The target is an HTH gntR-type domain-containing protein from Burkholderiales.

Target sequence: MSGLDTQAFIPGQRLVEADLSAHFGVGRNSVREALQRLAAEGVVILLRHRGAVIRSLGLQDTLDVLDVAERMTGLLARSAARAGRSRDRNAQLRQAVKDLVAADRSQDASGFSRARRNFYRALLQLSGSQELRRLFPAIHMPIVHAQHRLPTLQKLRLDDYRHIARAVVSGDEEAADAAGSDHVRNVRAAILENAPPP

Starting nanobody, numbered sequentially along the chain: QVQLQESGGGLVQAGGSLRLSCAASGTDFDELETGWYRQAPGKQREWVAGINEFDYPEYADFVKGRFTISRDNAKNTVFLQMNSLKPEDTAVYYCNRLLLGGGALYIPWGKGTQVTVSS

Predicted structure:
């Protein structure tokens, strides 16, 4: 199988429509639609007529992605907090946090990734915003995570997600916004601390 | 390994409706970026609809407004509700991962489920 899963994104890798069509057994129009989806997620850059290239992020490009993600993660958390006190509606968020804790304790990286996605799905559901759902693949920064696989990020994420969930469940919009923004700032700091010195 | 099983096909008159199901077995199909595809005789398999891991749906232009993709809360099943069916919708329908989605990239195509729309 190709290197297009989250574990095998190769910066600068060229994706050719005809090759993907043959590999996956689907028509080229369907491959083109998939490449457009990846471009909208910020994972690839579309080429003129022949496919796409996996984005290769330098440090400054990474920081620029994080600047956008900071504001949008804050907005997502704030929006979720507006409905976050409803016990019935926040049940999925509370369950996702339990699953994150369980996956971290058992060192289950696959389970942690699943619980992380469910955490964001619960926030999106609470927010009620179709536009945030549409844009969210870019917000959760798959290209940054593909290129910066730091061992400390999971523990940092867990602590931050618990803080976000607490603020959302309390219905405190400003605390939720701050918790979401702080999470992205913490990711930024971790990446900067592990960047190679010049 | 994850195995996918399509069901819900059948024979229906034009204008009718069918609901297809995609069930996953094995360990969790928990990165459900799932797509529906179809293949009419003599044609290439083509994407019909998809649902990303955050439940955002997308549709091919030729089915927009007529088909609805959805996911069960248990996350083990994805559905394709097909309304206002036309003879041109006659095909074998398959589910699989969204093309170029995250997670494991390749799941072998299942047998599919036949949809036949008579005029």
């Amino acid at each position: 199988m190709s290197g297009l899963d989250t574990q095998a994104f190769i910066p600068g890798q060229r994706l050719v429509e005809a090759d993907l069509s043959a590999h996956f057994g689907v028509g080229r129009n369907s491959v083109r639609e998939a490449l457009q989806r990846l471009a909208a997620e910020g994972v690839v850059i579309l080429l003129r007529h022949r496919g796409a290239v996996i984005r290769s992020l330098g440090l400054q490009d990474t920081l620029d992605v994080l600047d956008v993600a900071e504001r949008m993660t804050g907005l997502l958390a704030r929006s979720a907090a507006r409905a976050g006190r409803s016990r019935d509606r926040n049940a999925q968020l509370r369950q996702a946090v339990k699953d994150l804790v369980a996956a971290d304790r058992s060192q289950d990286a696959s389970g942690f990734s699943r619980a992380r996605r469910n955490f964001y799905r619960a926030l999106l559901q609470l927010s009620g915003s179709q536009e945030l759902r549409r844009l969210f693949p870019a917000i959760h920064m798959p290209i940054v995570h593909a290129q910066h696989r730091l061992p400390t990020l999971q523990k940092l994420r867990l602590d931050d997600y618990r803080h976000i969930a607490r603020a959302v469940v309390s219905g405190d919009e400003e605390a939720a916004d701050a918790a979401g923004s702080d999470h992205v700032r913490n990711v930024r700091a971790a990446i900067l601390e592990n960047a190679p010195p010049p | 390994q994850v195995q996918l099983q399509e069901s819900g096909g059948g024979l229906v008159q034009a204008g009718g409706s069918l609901r297809l199901s995609c069930a996953a077995s094995g360990t969790d199909f928990d990165e459900l970026e799932t797509g529906w595809y179809r293949q009419a005789p003599g044609k290439q398999r083509e994407w019909v609809a998809g649902i990303n891991e955050f439940d955002y749906p997308e549709y091919a232009d030729f089915v927009k407004g007529r088909f609805t993709i959805s996911r069960d809360n248990a996350k083990n099943t994805v559905f394709l509700q097909m309304n206002s069916l036309k003879p041109e919708d006659t095909a074998v329908y398959y589910c699989n991962r969204l093309l170029l989605g995250g997670g494991a990239l390749y799941i072998p195509w299942g047998k599919g489920t036949q949809v036949t729309v008579s005029s």

All structures and binding effects here are computed rather than measured, so they could be wrong.

Substituting D28Q and D30E in the binder's CDR1 and Y56K in CDR2 gives a large predicted regression from the starting sequence. Originally, D28 forms a salt bridge with target R114, D30 grazes R114 and R117, and Y56 rests against target R133 and R134. The variant cannot be placed reliably. Removing an acid and adding a lysine plausibly suits these arginines poorly, but no single substitution can be blamed.

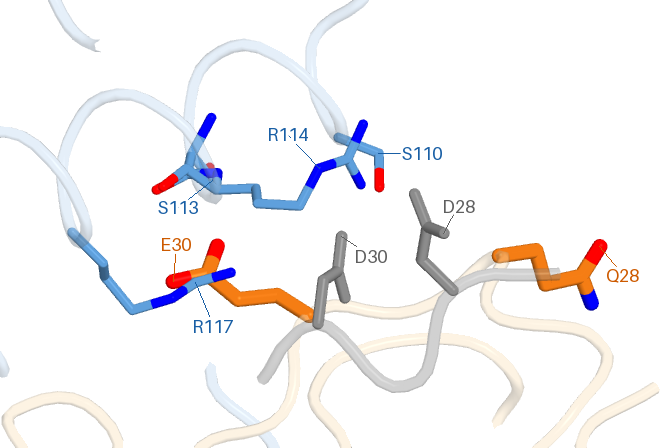
D30E and D28Q laid onto the earlier pose near target S110, S113, R114 and R117, with old side chains gray, new ones orange and target residues blue. Only one of the repeated predictions is pictured each time, with dashes for its possible hydrogen bonds; the discussion ignores those that don't recur across predictions.

Relative to the parent sequence, still the starting one, L100F in CDR3 is predicted to bind worse. The leucine sits among target L20, F24, L35 and L38, and phenylalanine keeps these neighbors while adding F9 and A34. Elsewhere, binder R45 loses target V26, L98 loses target R37, and D55 loses its salt bridge to target R121. The ring may fit only at the expense of the surrounding interface.

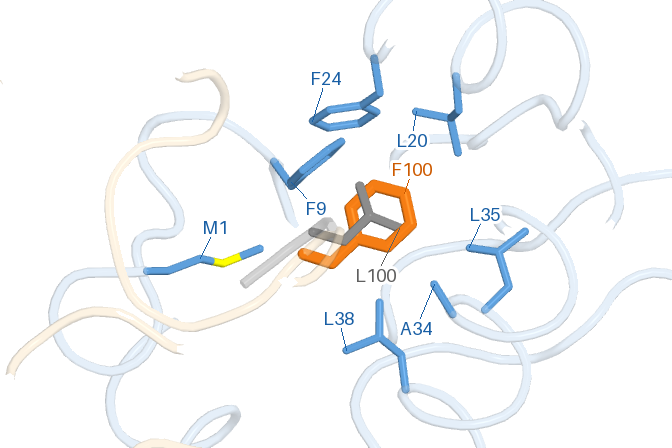
L100F among target F9, L20, F24, A34, L35 and L38.

With G103S in CDR3, the predicted interface becomes much weaker. The glycine has no consistent contact with the target, and the serine variant yields no dependable pose, so the contacts offer no explanation. Glycine allows unusual backbone angles, which the loop may need in this particular sequence.

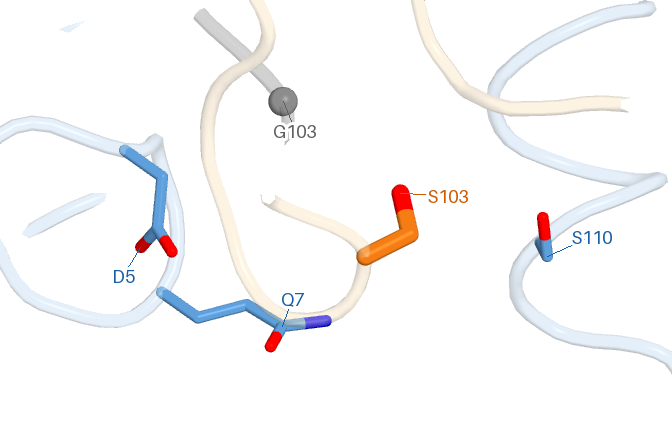
G103S laid onto the earlier pose, near target D5, Q7 and S110.

Carrying F54D in CDR2, the binder is predicted to bind far worse than the parent sequence. F54 lies against target Y120, R121, L124 and F136, with a backbone hydrogen bond to R133. With aspartate, the model finds no convincing complex. Despite the nearby arginines, this patch appears to need a large nonpolar side chain, which a small acid cannot replace.

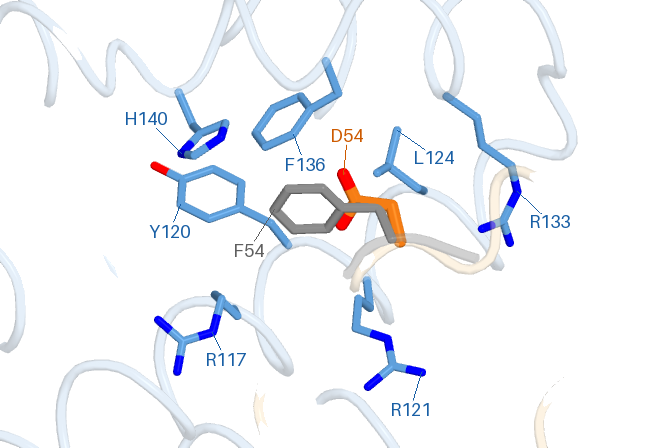
F54D laid onto the earlier pose, with target Y120, R121, L124, R133 and F136.

One would expect the CDR3 variant P108V to bind more tightly, and it becomes the parent sequence. The proline makes no lasting contact and the valine only brushes target T6, but the whole pose moves. Binder D30 gains a hydrogen bond to target S113 and a salt bridge to R116, while binder E31 pairs with target R121. The D55 salt bridge goes, as does the packing of binder W47 and L98 on target E33 and R37. The benefit is probably indirect, with the backbone settling differently once the proline ring is gone.

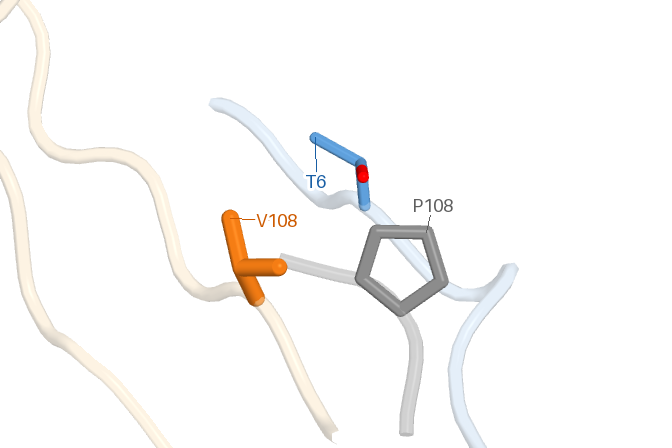
P108V near target T6, with the old binder laid onto the new pose.

A104D, also in CDR3, is a predicted step back from this new parent sequence. Both alanine and aspartate lie against target I10. A carboxylate beside a hydrocarbon side chain gives up some water without getting a partner, which may outweigh the new packing of binder D30 and E53 on target V144 and P137.

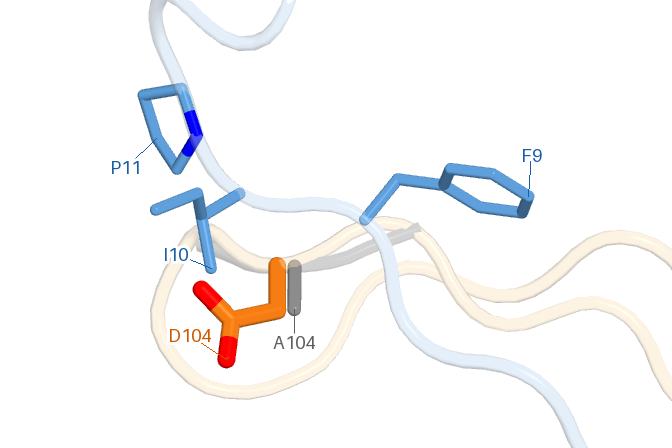
A104D beside target F9, I10 and P11.

Compared with the parent sequence, D30E on its own is expected to bind about the same and is not kept. Either acid forms salt bridges with target R116 and R117. The longer glutamate trades the hydrogen bond to S113 for packing on M141 and V144, suggesting that charge matters more here than exact reach.

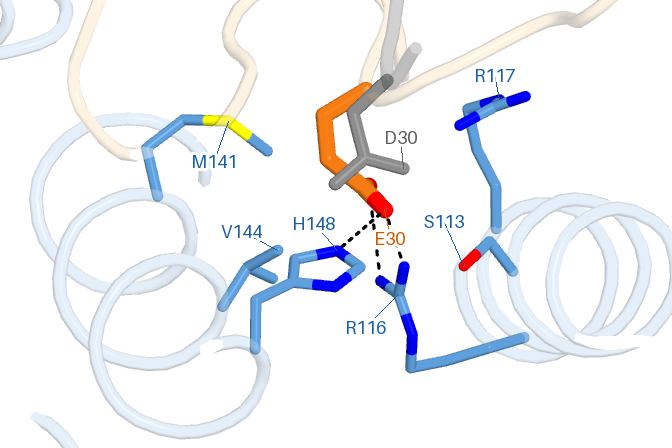
D30E with target S113, R116, R117, M141, V144 and H148.

Under F29L in CDR1, the modelled interface is neither stronger nor weaker, so the parent sequence stands. Both side chains make only glancing contact with target R117, and binder E58 coming off target R37 has no evident cost. The aromatic ring seems to contribute little here.

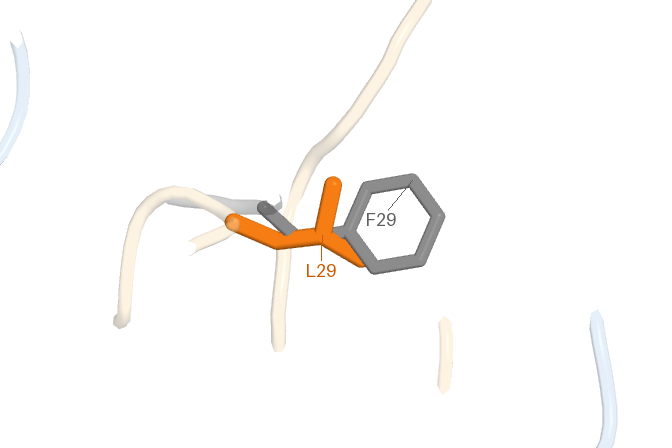
F29L, with no target residue close enough to be drawn.

With E53Q in CDR2, the binder is predicted to bind better, and the substitution is carried forward. The backbone hydrogen bond to target R121 remains, and glutamine adds packing on target M141, although binder D30 loses its hydrogen bond to target S113. A neutral amide is cheaper to bury than a carboxylate, which may let it settle against the methionine.

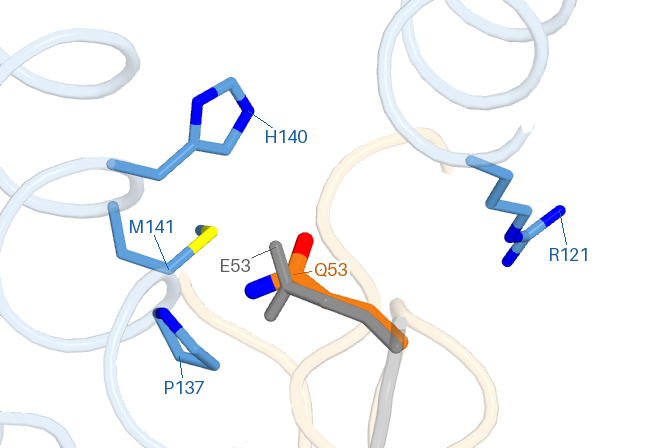
E53Q with target R121, P137, H140 and M141.

One would expect I107W in CDR3 to bind more weakly than the parent sequence, which now holds P108V and E53Q. I107 makes a backbone hydrogen bond with target Q7 and nestles against F9 and F24. Tryptophan keeps all this and reaches L20 and A34, while binder E33 and L105 pick up target R37 and V43. These gains do not explain the decline, though the indole may simply be too bulky.

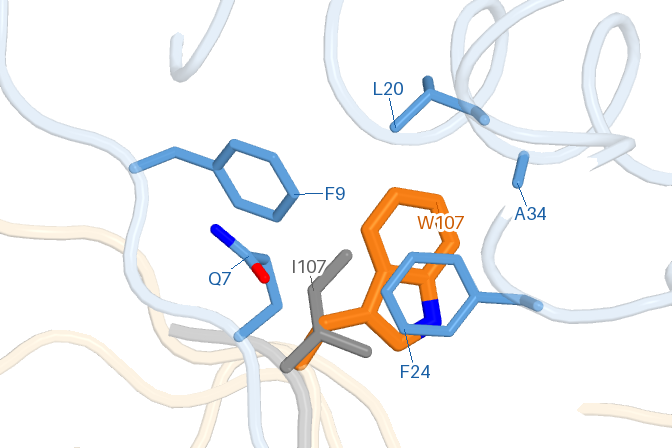
I107W with target Q7, F9, L20, F24 and A34.

Combining D28E and L32F in CDR1 with N52E in CDR2 is a large predicted regression. Position 28 swaps a marginal contact with target R117 for one with S110. L32 packs against target V43, whereas phenylalanine only skims V43 and E41. N52 hydrogen-bonds to the backbone of target R133, but glutamate loses that bond and sits near the like-charged target E41. Binder L100 also leaves target M141, while L105 and Y106 gain target V43 and T6. Charge repulsion is a reasonable suspect, though it is not tested alone.

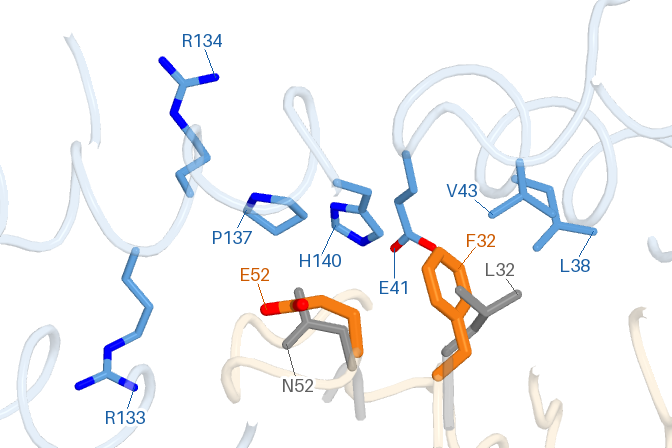
L32F and N52E with target L38, E41, V43, R133, R134 and P137.

Relative to the parent sequence, D30T is predicted to bind worse. Here the aspartate packs on target M141, while threonine makes only faint contact with R116, R117 and H148. Binder D28 gains a salt bridge to target R114, apparently not enough to compensate. Since glutamate was tolerated, a negative charge seems useful beside these arginines.

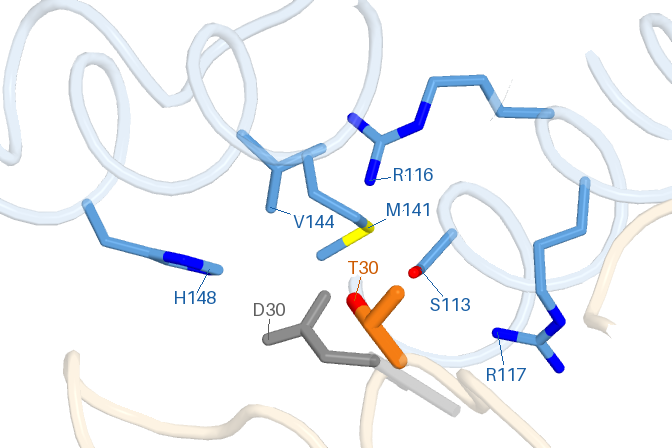
D30T with target R116, R117, M141, V144 and H148.

Under Y56V, the interface is predicted to stay about as strong, and the tyrosine is retained. It lies across target R133 and R134, whereas valine reaches only R133. Binder N52 loses its hydrogen bond to the R133 backbone, while binder E31 and E33 gain packing on target R117 and R37. Neither the ring nor that hydrogen bond looks essential.

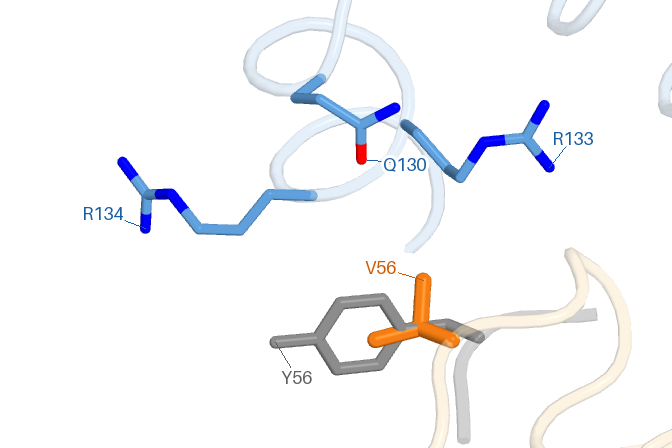
Y56V beside target Q130, R133 and R134.

Carrying F54R, the binder is expected to bind far worse. In the parent sequence, F54 is surrounded by target Y120, L124, F136, P137 and H140, and its backbone still bonds to R133. The arginine variant has no trustworthy pose. With both charges faring badly, the simplest reading is that this site favors a nonpolar occupant.

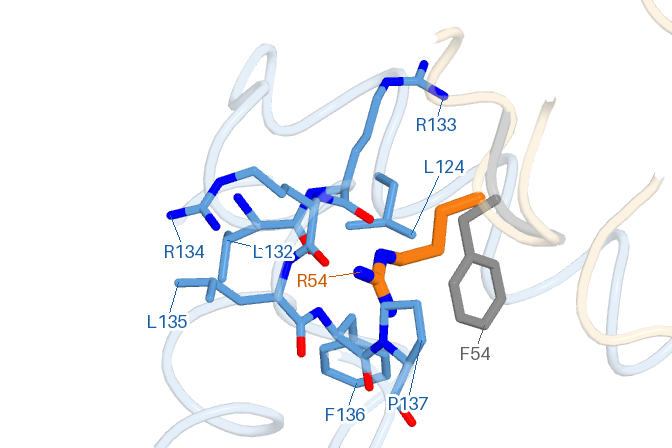
F54R laid onto the earlier pose, with target L124, R133, R134, F136 and P137.

One would expect the CDR3 variant L105I to hold the target more weakly than the parent sequence does. Both residues make a backbone hydrogen bond with target F9 and touch I54, but isoleucine packs on V43 in place of F9. That exchange does not clearly account for the result. Branching next to the backbone may fit this spot less well.

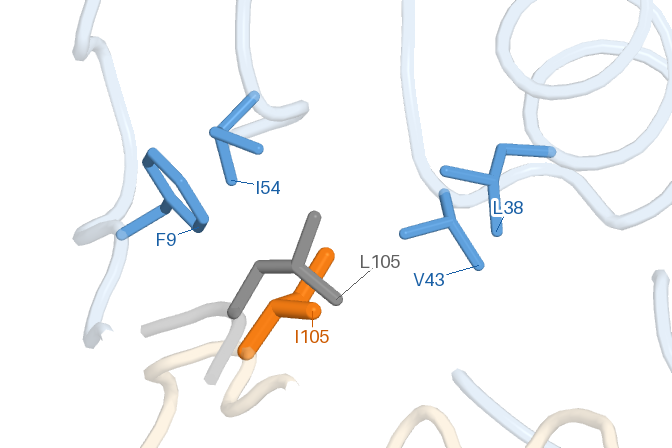
L105I with target F9, L38, V43 and I54.

I107L brings no appreciable predicted change and is not adopted. Leucine preserves the backbone bond to target Q7 and the packing on F24, but leaves F9. Binder L32 and L105 lose packing on target V43 and F9, while D28 pairs with target R114 and L100 reaches target V144 and H148. Either medium-sized aliphatic residue seems adequate at 107.

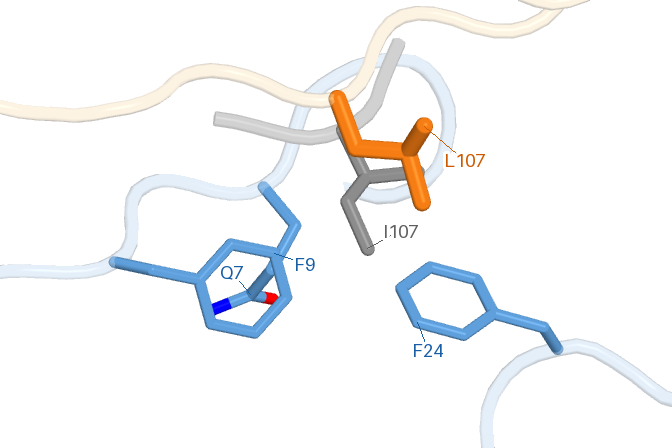
I107L with target Q7, F9 and F24.

Relative to the parent sequence, F54H in CDR2 together with G102L and G103R in CDR3 is predicted to bind far worse. Histidine keeps target L124, F136 and P137 but loses Y120, H140 and the backbone bond to R133. Position 102 goes from grazing target H145 to packing on R149. Position 103 gives up its backbone hydrogen bond to H145, and the arginine hardly reaches target I10 and P11. Binder N73 also comes away from target R121, and L105 replaces L32 against target V43. A more polar ring at 54 fits the earlier pattern, but losing both glycines could matter as much.

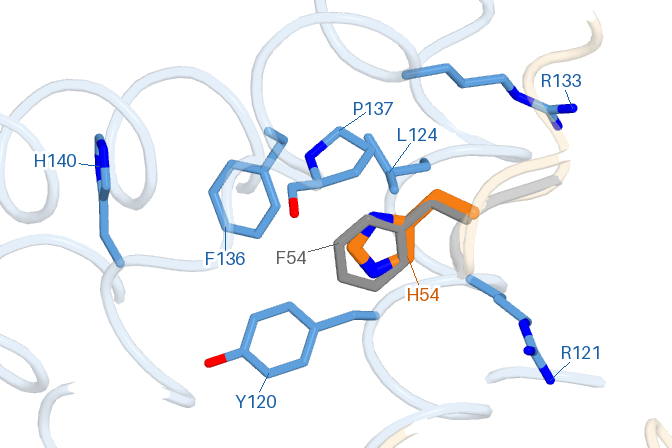
F54H with target Y120, L124, R133, F136, P137 and H140.

With L99Y, G103S and L105Y together in CDR3, the predicted interface becomes stronger, and the variant replaces the parent sequence. Position 99 has no stable target contact before or after. S103 trades the glycine's backbone bond to target H145 for packing on P11. Y105 keeps the backbone bond to target F9 and the contact with I54, exchanges packing on F9 for V43 and M141, and hydrogen-bonds to H145. Binder E31 gains a salt bridge to target R117 and Q53 reaches target P137, while L32, L98 and L100 lose target V43, L38 and M141, respectively.

Tyrosine's long ring and hydroxyl look well suited to this mixed surface, but the credit belongs to the set. G103S alone was strongly unfavorable in the starting sequence, so its effect evidently depends on the other residues or the pose.

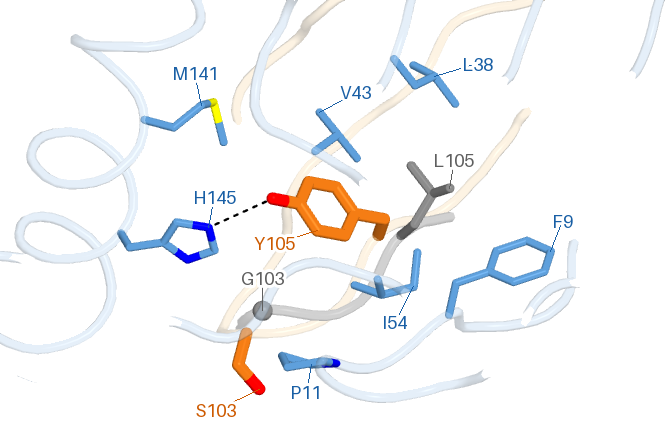
L105Y and G103S with target F9, P11, V43, I54, M141 and H145.

The best design overall carries E53Q, L99Y, G103S, L105Y and P108V. It has a confidently modelled interface and is predicted to bind far better than the starting nanobody.

Final sequence: QVQLQESGGGLVQAGGSLRLSCAASGTDFDELETGWYRQAPGKQREWVAGINQFDYPEYADFVKGRFTISRDNAKNTVFLQMNSLKPEDTAVYYCNRLYLGGSAYYIVWGKGTQVTVSS

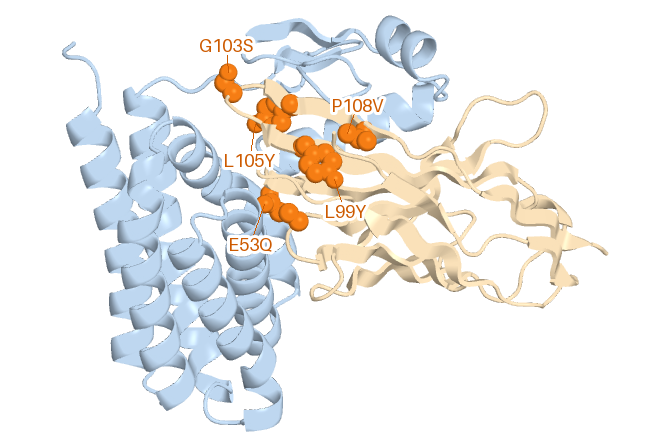
The whole final complex, with the target pale blue, the binder pale orange and side chains that differ from the start as orange spheres.

For this target, the predictions favor phenylalanine at binder position 54, against target Y120, L124, F136, P137 and H140, with a neutral glutamine beside it at 53. They favor acids in CDR1: aspartate or glutamate at 30 faces target R116 and R117, and binder E31 also pairs with R117.

In CDR3, the favored arrangement has Y105 bonded to the target F9 backbone and reaching V43, I54, M141 and H145, in the company of Y99 and S103. Isoleucine or leucine at 107 covers target F24, and valine does better than proline at 108. Binder L100 ends up against target V144, H145 and H148, while framework Y37, Q44, R45 and W109 gather around target V26. Positions 29 and 56 tolerate the smaller aliphatic residues tried.

The predictions argue against a charge at 54, an acid at 104, threonine at 30 and isoleucine at 105, and more tentatively against an acid at 52 near target E41. Phenylalanine at 100 and tryptophan at 107 also fare worse despite touching more of the target, so extra bulk is no guarantee of better predicted binding.